# Tuning a minibinder against apx1049, side chain by side chain

The target was apx1049, a de novo designed protein made to bind the drug apixaban. The site on it spanned helix, strands and loops, with nonpolar side chains interspersed among polar ones. The binder was a 90-residue miniprotein.

Target sequence: SGGSSARIAKAKKLIYKLEKLWNARDNDGILKLFKDDAVFNLNGVPYKGKEAIKKVLESAPKAKYKITKIDIKIVGNEIIVNVDVLATGPSGFTLKVKSTITFDEDMKITSYEVNLEGS

Starting binder: MKIKIKNIDEIPTEALEEFLEVLEKYLSKPSKEEKEKARAPFLFAISLYGGPPNLDLKKYAKDPDLLRSLFEDYRDQVKAALEKRKKEAQ

Predicted complex (target, then binder):
């Protein structure tokens, strides 16, 4: 569906699917949501393409992720989602994470930016 | 410059052991280039184990020598904490 309401609803569903996949450590499931030439940017460091992104996902520590805020905007044929997340690590410490995720018209991720707060 | 892990006594022993593995995995990478490629995910990882460091993460992500020094400081602190716990359990 190409309607704005349907695309917003699908984007929201994909964001919660991402939360579930991150918590399950399902890196293959996460990678399937990306376009082949997507960029994952972690604290200003870009990782381009699925091969590089896979290595970043494999380096991720055990953590529990909880979405606390979702803001969805339509910009032309793209959907831009700003997500606030709490990440709780194996030591019990929690970090605030702000993410910006861009979906193309096929609802594939073209850009996924993650920034840590609290330092 | 030494950056202290302020909450190290609150970290469970199993988590400290995992923390040490992460620190040593980063430090054992064979080149500056491989450390540079891994800097962002590993900096994120140590923040989840030791809590957010009281430092500018973007500055550390840009400077591989400063980042290496941070990882070395953390490794030494984690090793010392684990050795102390081992002795106290005897």

All structures and outcomes here are model predictions, and none was measured in an experiment.

The binder's second helix lay across the site, from the target's Val45 and Tyr47, past Pro61, to its loop at Pro90 and Ser91. The first and third helices made contacts at the edges. Each variant was compared with the working design, meaning the best one up to that point.

## Y49R

Our model estimated that Y49R sharply diminished binding. The binder's Tyr49, in the second helix, had rested against the target's Pro90 and formed a backbone hydrogen bond with Ser91. With arginine there, the model could not place the binder reliably. Aromatic rings stack well on proline, and a flexible, charged chain was probably a poor substitute. Tyr49 stayed.

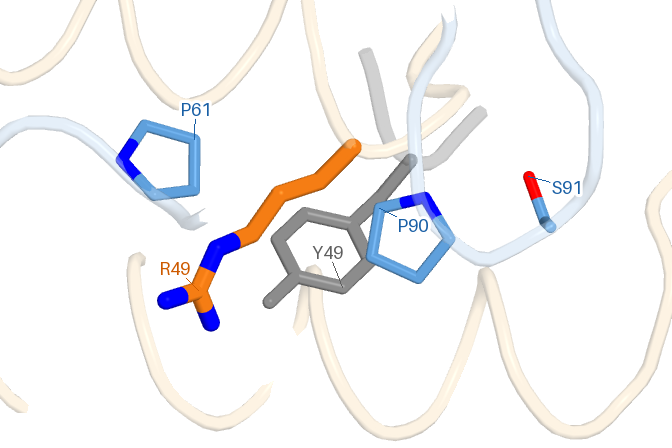
Y49R beside the target's Pro61, Pro90 and Ser91, with the old side chain in gray, the new one in orange and target residues in blue. Throughout, dashed lines are the polar contacts of just the one model drawn; some don't hold up in repeat predictions, and the text doesn't count them.

## L55A

L55A seemed not to matter for predicted binding. Position 55 sat in a binder loop, and neither leucine nor alanine kept consistent contact with the target. Trimming the side chain apparently removed nothing the interface relied on, and the working design stayed as it was.

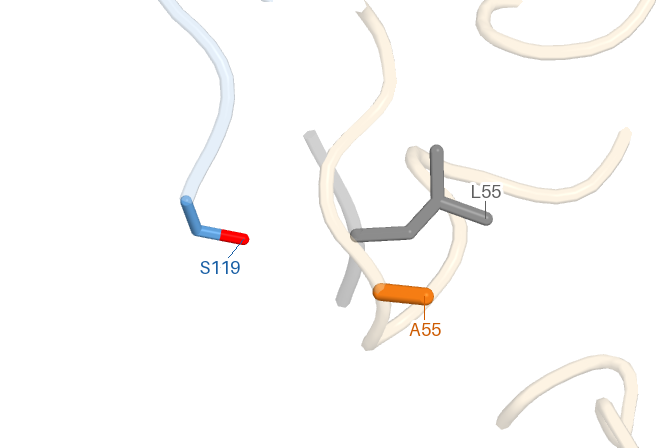
L55A, shown with the target's Ser119.

## A45V

With A45V, recognition of the target was expected to deteriorate. The binder's Ala45, in the second helix, sat against the target's Pro61. Valine kept that contact and also reached the target's Ala60, but touching more did not mean fitting better. Its branched side chain may have crowded a close approach, and valine also suits a helix less well. The alanine was kept.

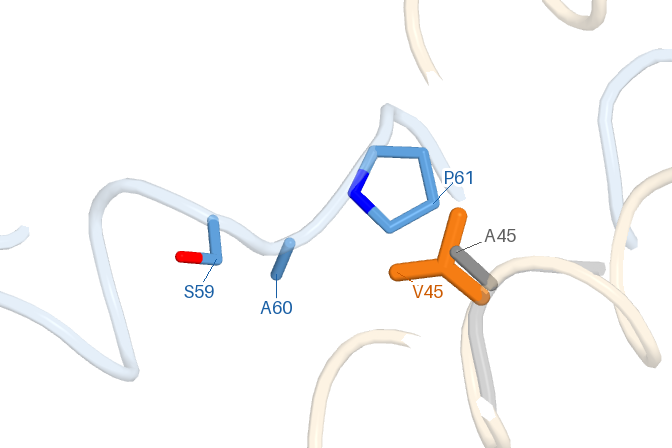
A45V next to the target's Ser59, Ala60 and Pro61.

## E18K

Introduced into this binder, E18K was a predicted setback. Glu18, in the first helix, had formed a salt bridge with the target's Lys62, whereas the new lysine found no lasting partner. The binder's Tyr49 gained a contact with the target's Pro61, but trading an attractive charge pair for neighboring positive charges probably cost more. The mutation was dropped.

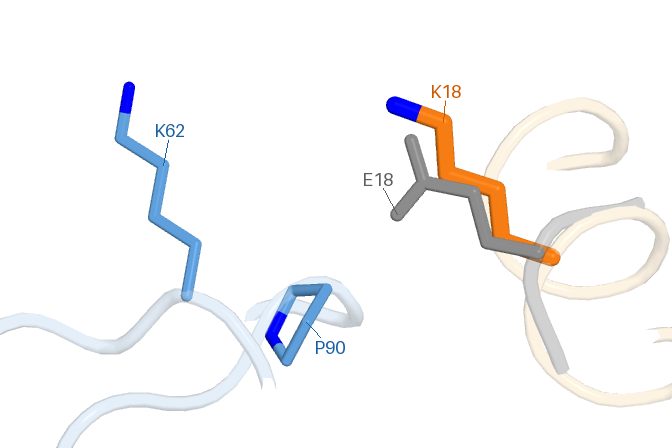
E18K near the target's Lys62 and Pro90.

## I11L

The model estimated that I11L weakened binding. From a binder loop, Ile11 had nestled against the target's Ser91 and Phe93, while leucine only grazed Ser91. The binder's Pro52 picked up Phe93, but its Ala15 lost the target's Pro90 and its Tyr49 lost the backbone hydrogen bond to Ser91.

Leucine and isoleucine differ only in where they branch. That seemed enough to unsettle the fit around this target loop, and Ile11 remained.

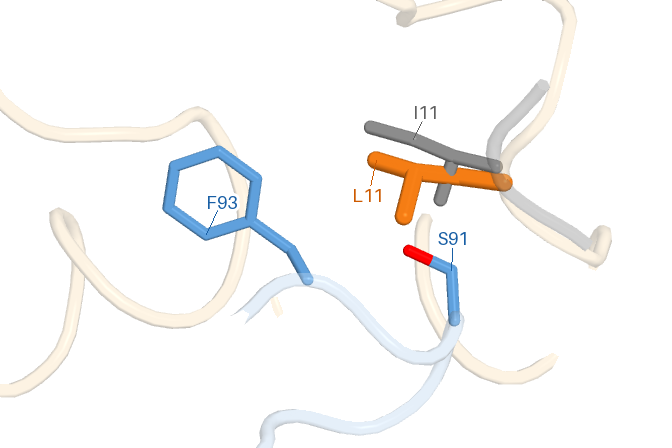
I11L alongside the target's Ser91 and Phe93.

## L48I

In the prediction, L48I appeared to make little difference. Leu48, in the binder's second helix, lay against the target's Pro61, Ala87, Gly89 and Leu95, and isoleucine met the same residues. Elsewhere, the binder's Ala40 gained a backbone hydrogen bond to the target's Tyr47, its Pro41 lost touch with that tyrosine, and its Tyr49 reached Pro61.

This nonpolar patch seemed to accept either branching pattern. With no clear gain, the working design kept leucine.

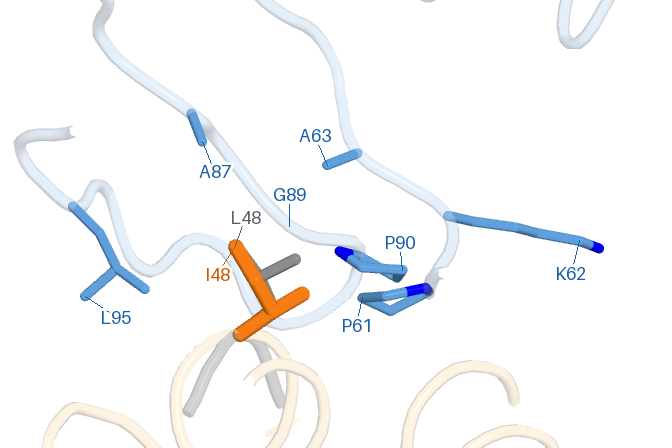
L48I among the target's Pro61, Lys62, Ala63, Ala87, Gly89, Pro90 and Leu95.

## E18P

Recognition was predicted to decline if E18P was made. Proline made no sustained contact with the target, so the salt bridge to its Lys62 disappeared. The binder's Tyr49 again gained the target's Pro61, while its Leu57 came away from the target's Leu116.

Proline can disrupt a helix, but the loss it shared with lysine was the charge pair, which makes that the simplest explanation for both results. Glu18 stayed.

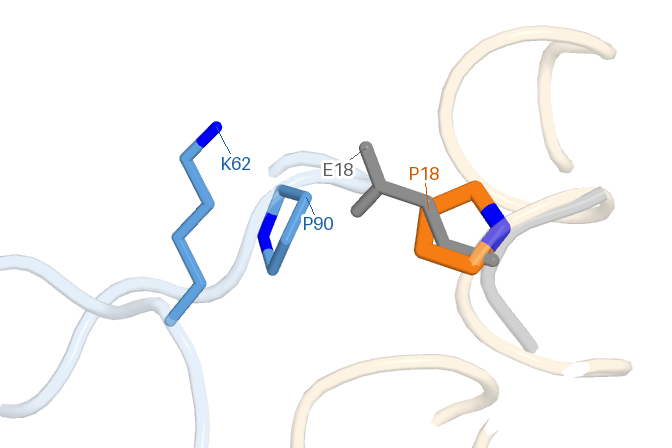
E18P near the target's Lys62 and Pro90.

## R39E

R39E was a major setback for modelled binding. Arg39, in the binder's second helix, had leaned on the target's Val45, and the glutamate variant yielded no trustworthy bound structure. Arginine's long carbon stem can cover a nonpolar neighbor in a way glutamate's shorter one may not. Still, that contact hardly explains so large a drop, and the reversed charge may have mattered too. Arg39 was retained.

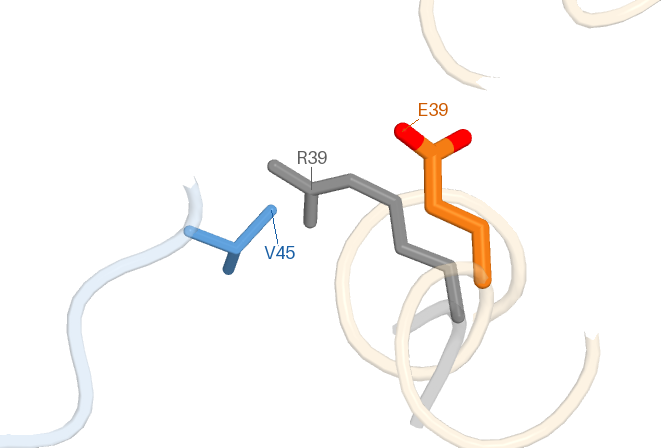
R39E beside the target's Val45.

## P41K

By the model's estimate, P41K greatly reduced binding. Pro41, in the second helix, had been tucked among the target's Leu42, Tyr47, Val56 and Ser59. With lysine, no dependable binding arrangement emerged. A compact, nonpolar ring suited that mostly hydrophobic spot, where a long, charged chain was probably hard to accommodate. The proline remained.

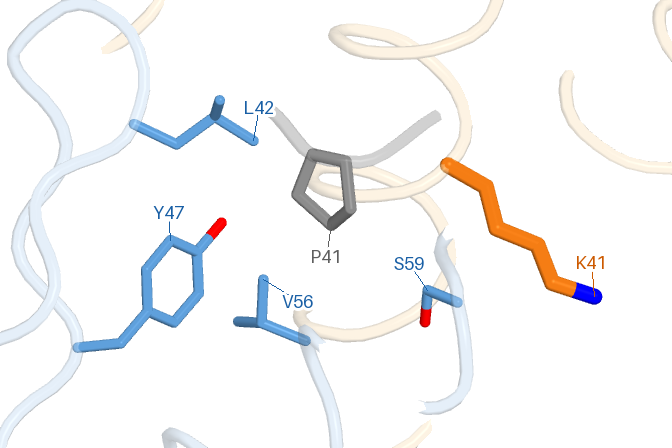
P41K among the target's Leu42, Tyr47, Val56 and Ser59.

## K37F

K37F seemed to help predicted binding. Lys37, in the binder's second helix, had engaged the target through a backbone hydrogen bond to Tyr47. Phenylalanine preserved that bond and settled against Tyr47, as well as Ala52, Lys55 and Val56 on the target's helix.

The ring likely paid off by covering nonpolar surface that lysine had left unused. Removing a positive charge near the target's Lys55 may also have helped. K37F became part of the working design.

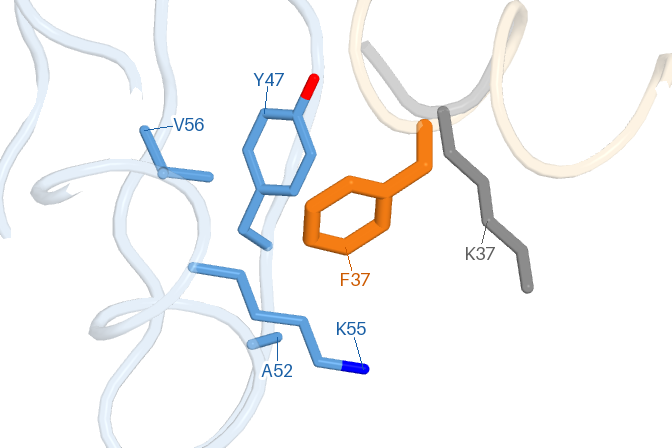
K37F against the target's Tyr47, Ala52, Lys55 and Val56.

## P53I

With P53I added to the K37F design, recognition was expected to continue much as before. Pro53, in a binder loop, had no regular contact with the target, and isoleucine merely brushed Gly118 and Ser119 at the end of the target chain. The binder's Phe42 also lost its contact with the target's Ser59. Those residues probably offered little for a hydrophobic side chain to bury, and the mutation was not kept.

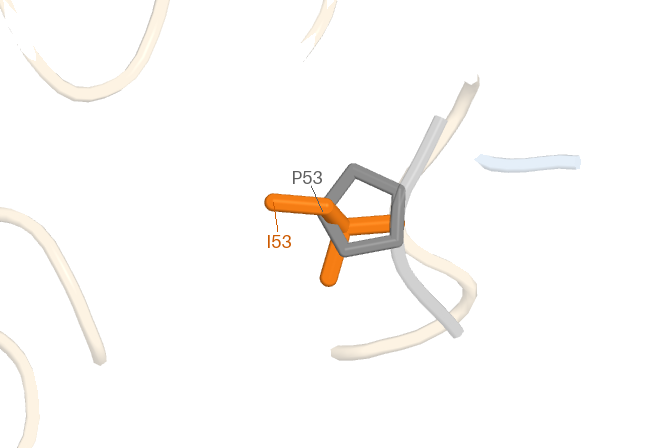
P53I, with no target residue close enough to draw.

## F44E

Introduced into the K37F design, F44E was a loss for predicted binding. In that design, Phe44 of the second helix lay against the target's Leu42, Val97 and Leu116. Glutamate kept the leucines and reached Pro61, but lost Val97.

The disturbance spread along the helix. The binder's Phe37 lost its hydrogen bond and packing with the target's Tyr47, along with its contact with Ala52, while the binder's Ala38 moved against Tyr47, Lys55 and Val56. A charge in this greasy patch probably forced a poorer fit, so Phe44 stayed.

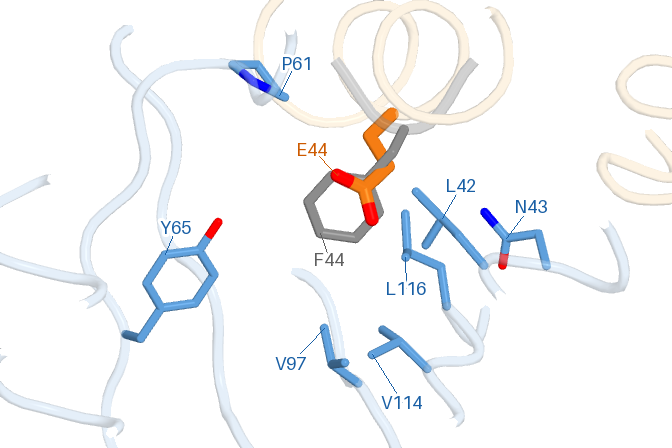
F44E with the target's Leu42, Asn43, Pro61, Tyr65, Val97, Val114 and Leu116.

## A61L

Our model estimated that A61L boosted binding. The binder's Ala61, in the third helix, had only skimmed the target's Val45. Leucine reached far enough to sit against Asn43, in a target loop. Although asparagine is polar, a leucine can lie along its carbon atoms and flat amide, and the longer side chain probably filled a gap at the rim. A61L joined K37F in the working design.

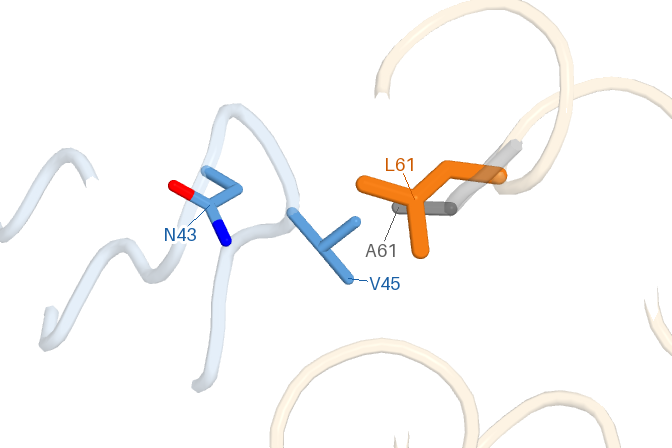
A61L next to the target's Asn43 and Val45.

## F44E on the K37F+A61L design

On this background, F44E seemed to hurt predicted binding badly. Where the binder's Phe44 had met the target's Leu42, Val97 and Leu116, glutamate held on to Leu116 alone. The drop was larger than before, but the likely cause was the same: these nonpolar side chains offered a carboxylate nothing to replace the water it would give up. Phenylalanine was kept.

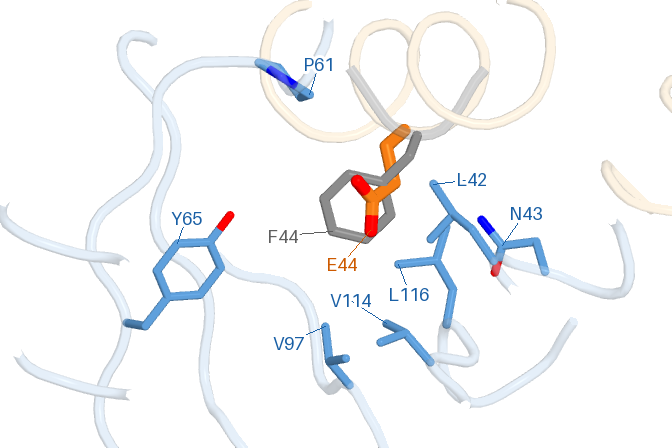
F44E in the K37F+A61L design, with the target's Leu42, Asn43, Pro61, Tyr65, Val97, Val114 and Leu116.

## P53I on the K37F+A61L design

The model expected recognition to remain essentially unaltered with P53I here. Neither proline nor isoleucine maintained contact with the target from this binder loop. As earlier, the extra hydrophobic bulk seemed to have nothing useful to cover, and the working design was unchanged.

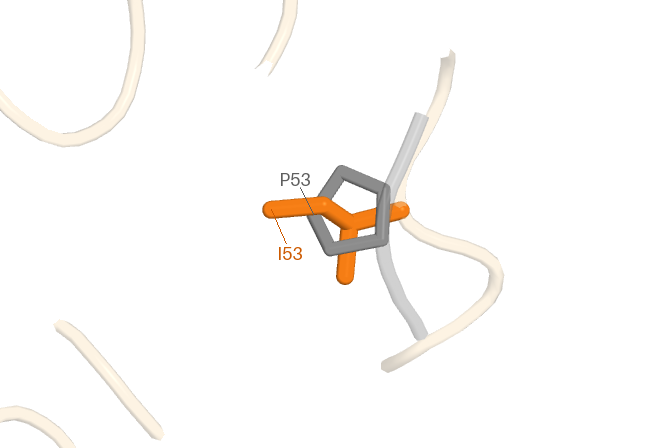
P53I in the K37F+A61L design, with no target residue near enough to show.

## P30F

P30F was a neutral change for computed binding. Position 30 lay in a binder loop, where neither residue engaged the target consistently. Elsewhere, the binder's Ser47 gained a contact with the target's Leu95 and its Pro41 lost one with Val56. Unlike Phe37, this ring apparently had no target surface within reach, and it was not carried forward.

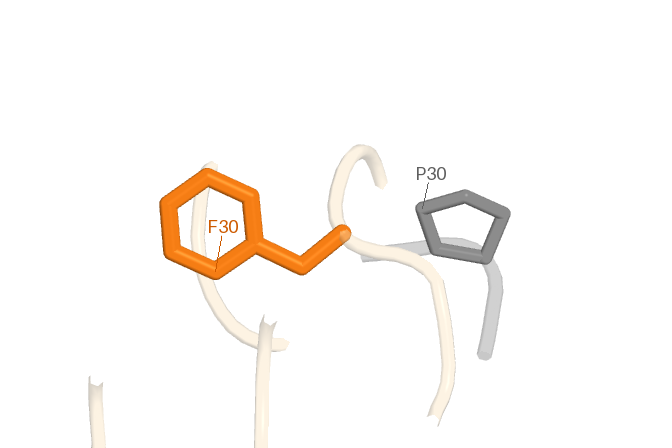
P30F, with the old binder laid onto the new pose and no target residue close enough to draw.

## The resulting design

The best design was K37F+A61L. It was predicted to bind far better than the starting binder, with a confidently modelled interface.

Final binder: MKIKIKNIDEIPTEALEEFLEVLEKYLSKPSKEEKEFARAPFLFAISLYGGPPNLDLKKYLKDPDLLRSLFEDYRDQVKAALEKRKKEAQ

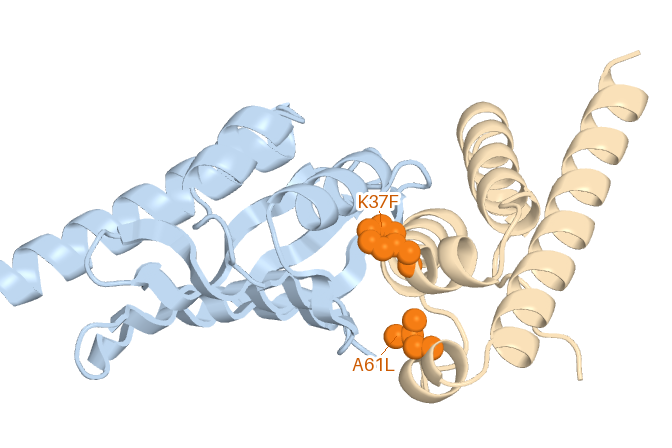
The whole final complex, with the target in pale blue, the binder in pale orange and the side chains changed from the start as orange spheres.

## What this target wants from a binder

The predictions favored a largely nonpolar face on the binder's second helix. That meant an aromatic ring at 37 against the target's Tyr47 and neighboring helix, a compact proline at 41, and phenylalanine at 44 over the target's Leu42, Val97 and Leu116. Further along, they favored a small alanine at 45 against the target's Pro61, leucine or isoleucine at 48, and tyrosine at 49 on the target's Pro90.

Around that core, the model preferred isoleucine at binder position 11 for the target's Ser91 and Phe93, glutamate at 18 facing its Lys62, arginine at 39 over its Val45, and leucine at 61 reaching its Asn43.

The changes to avoid, on these predictions, were charges replacing the rings at 41, 44 or 49, an acid at 39, loss of the salt bridge at 18, extra bulk at 45 and altered branching at 11. The loop mutations at 30, 53 and 55 made little difference. Larger hydrophobic side chains were favored only where they had target surface to cover and room to fit.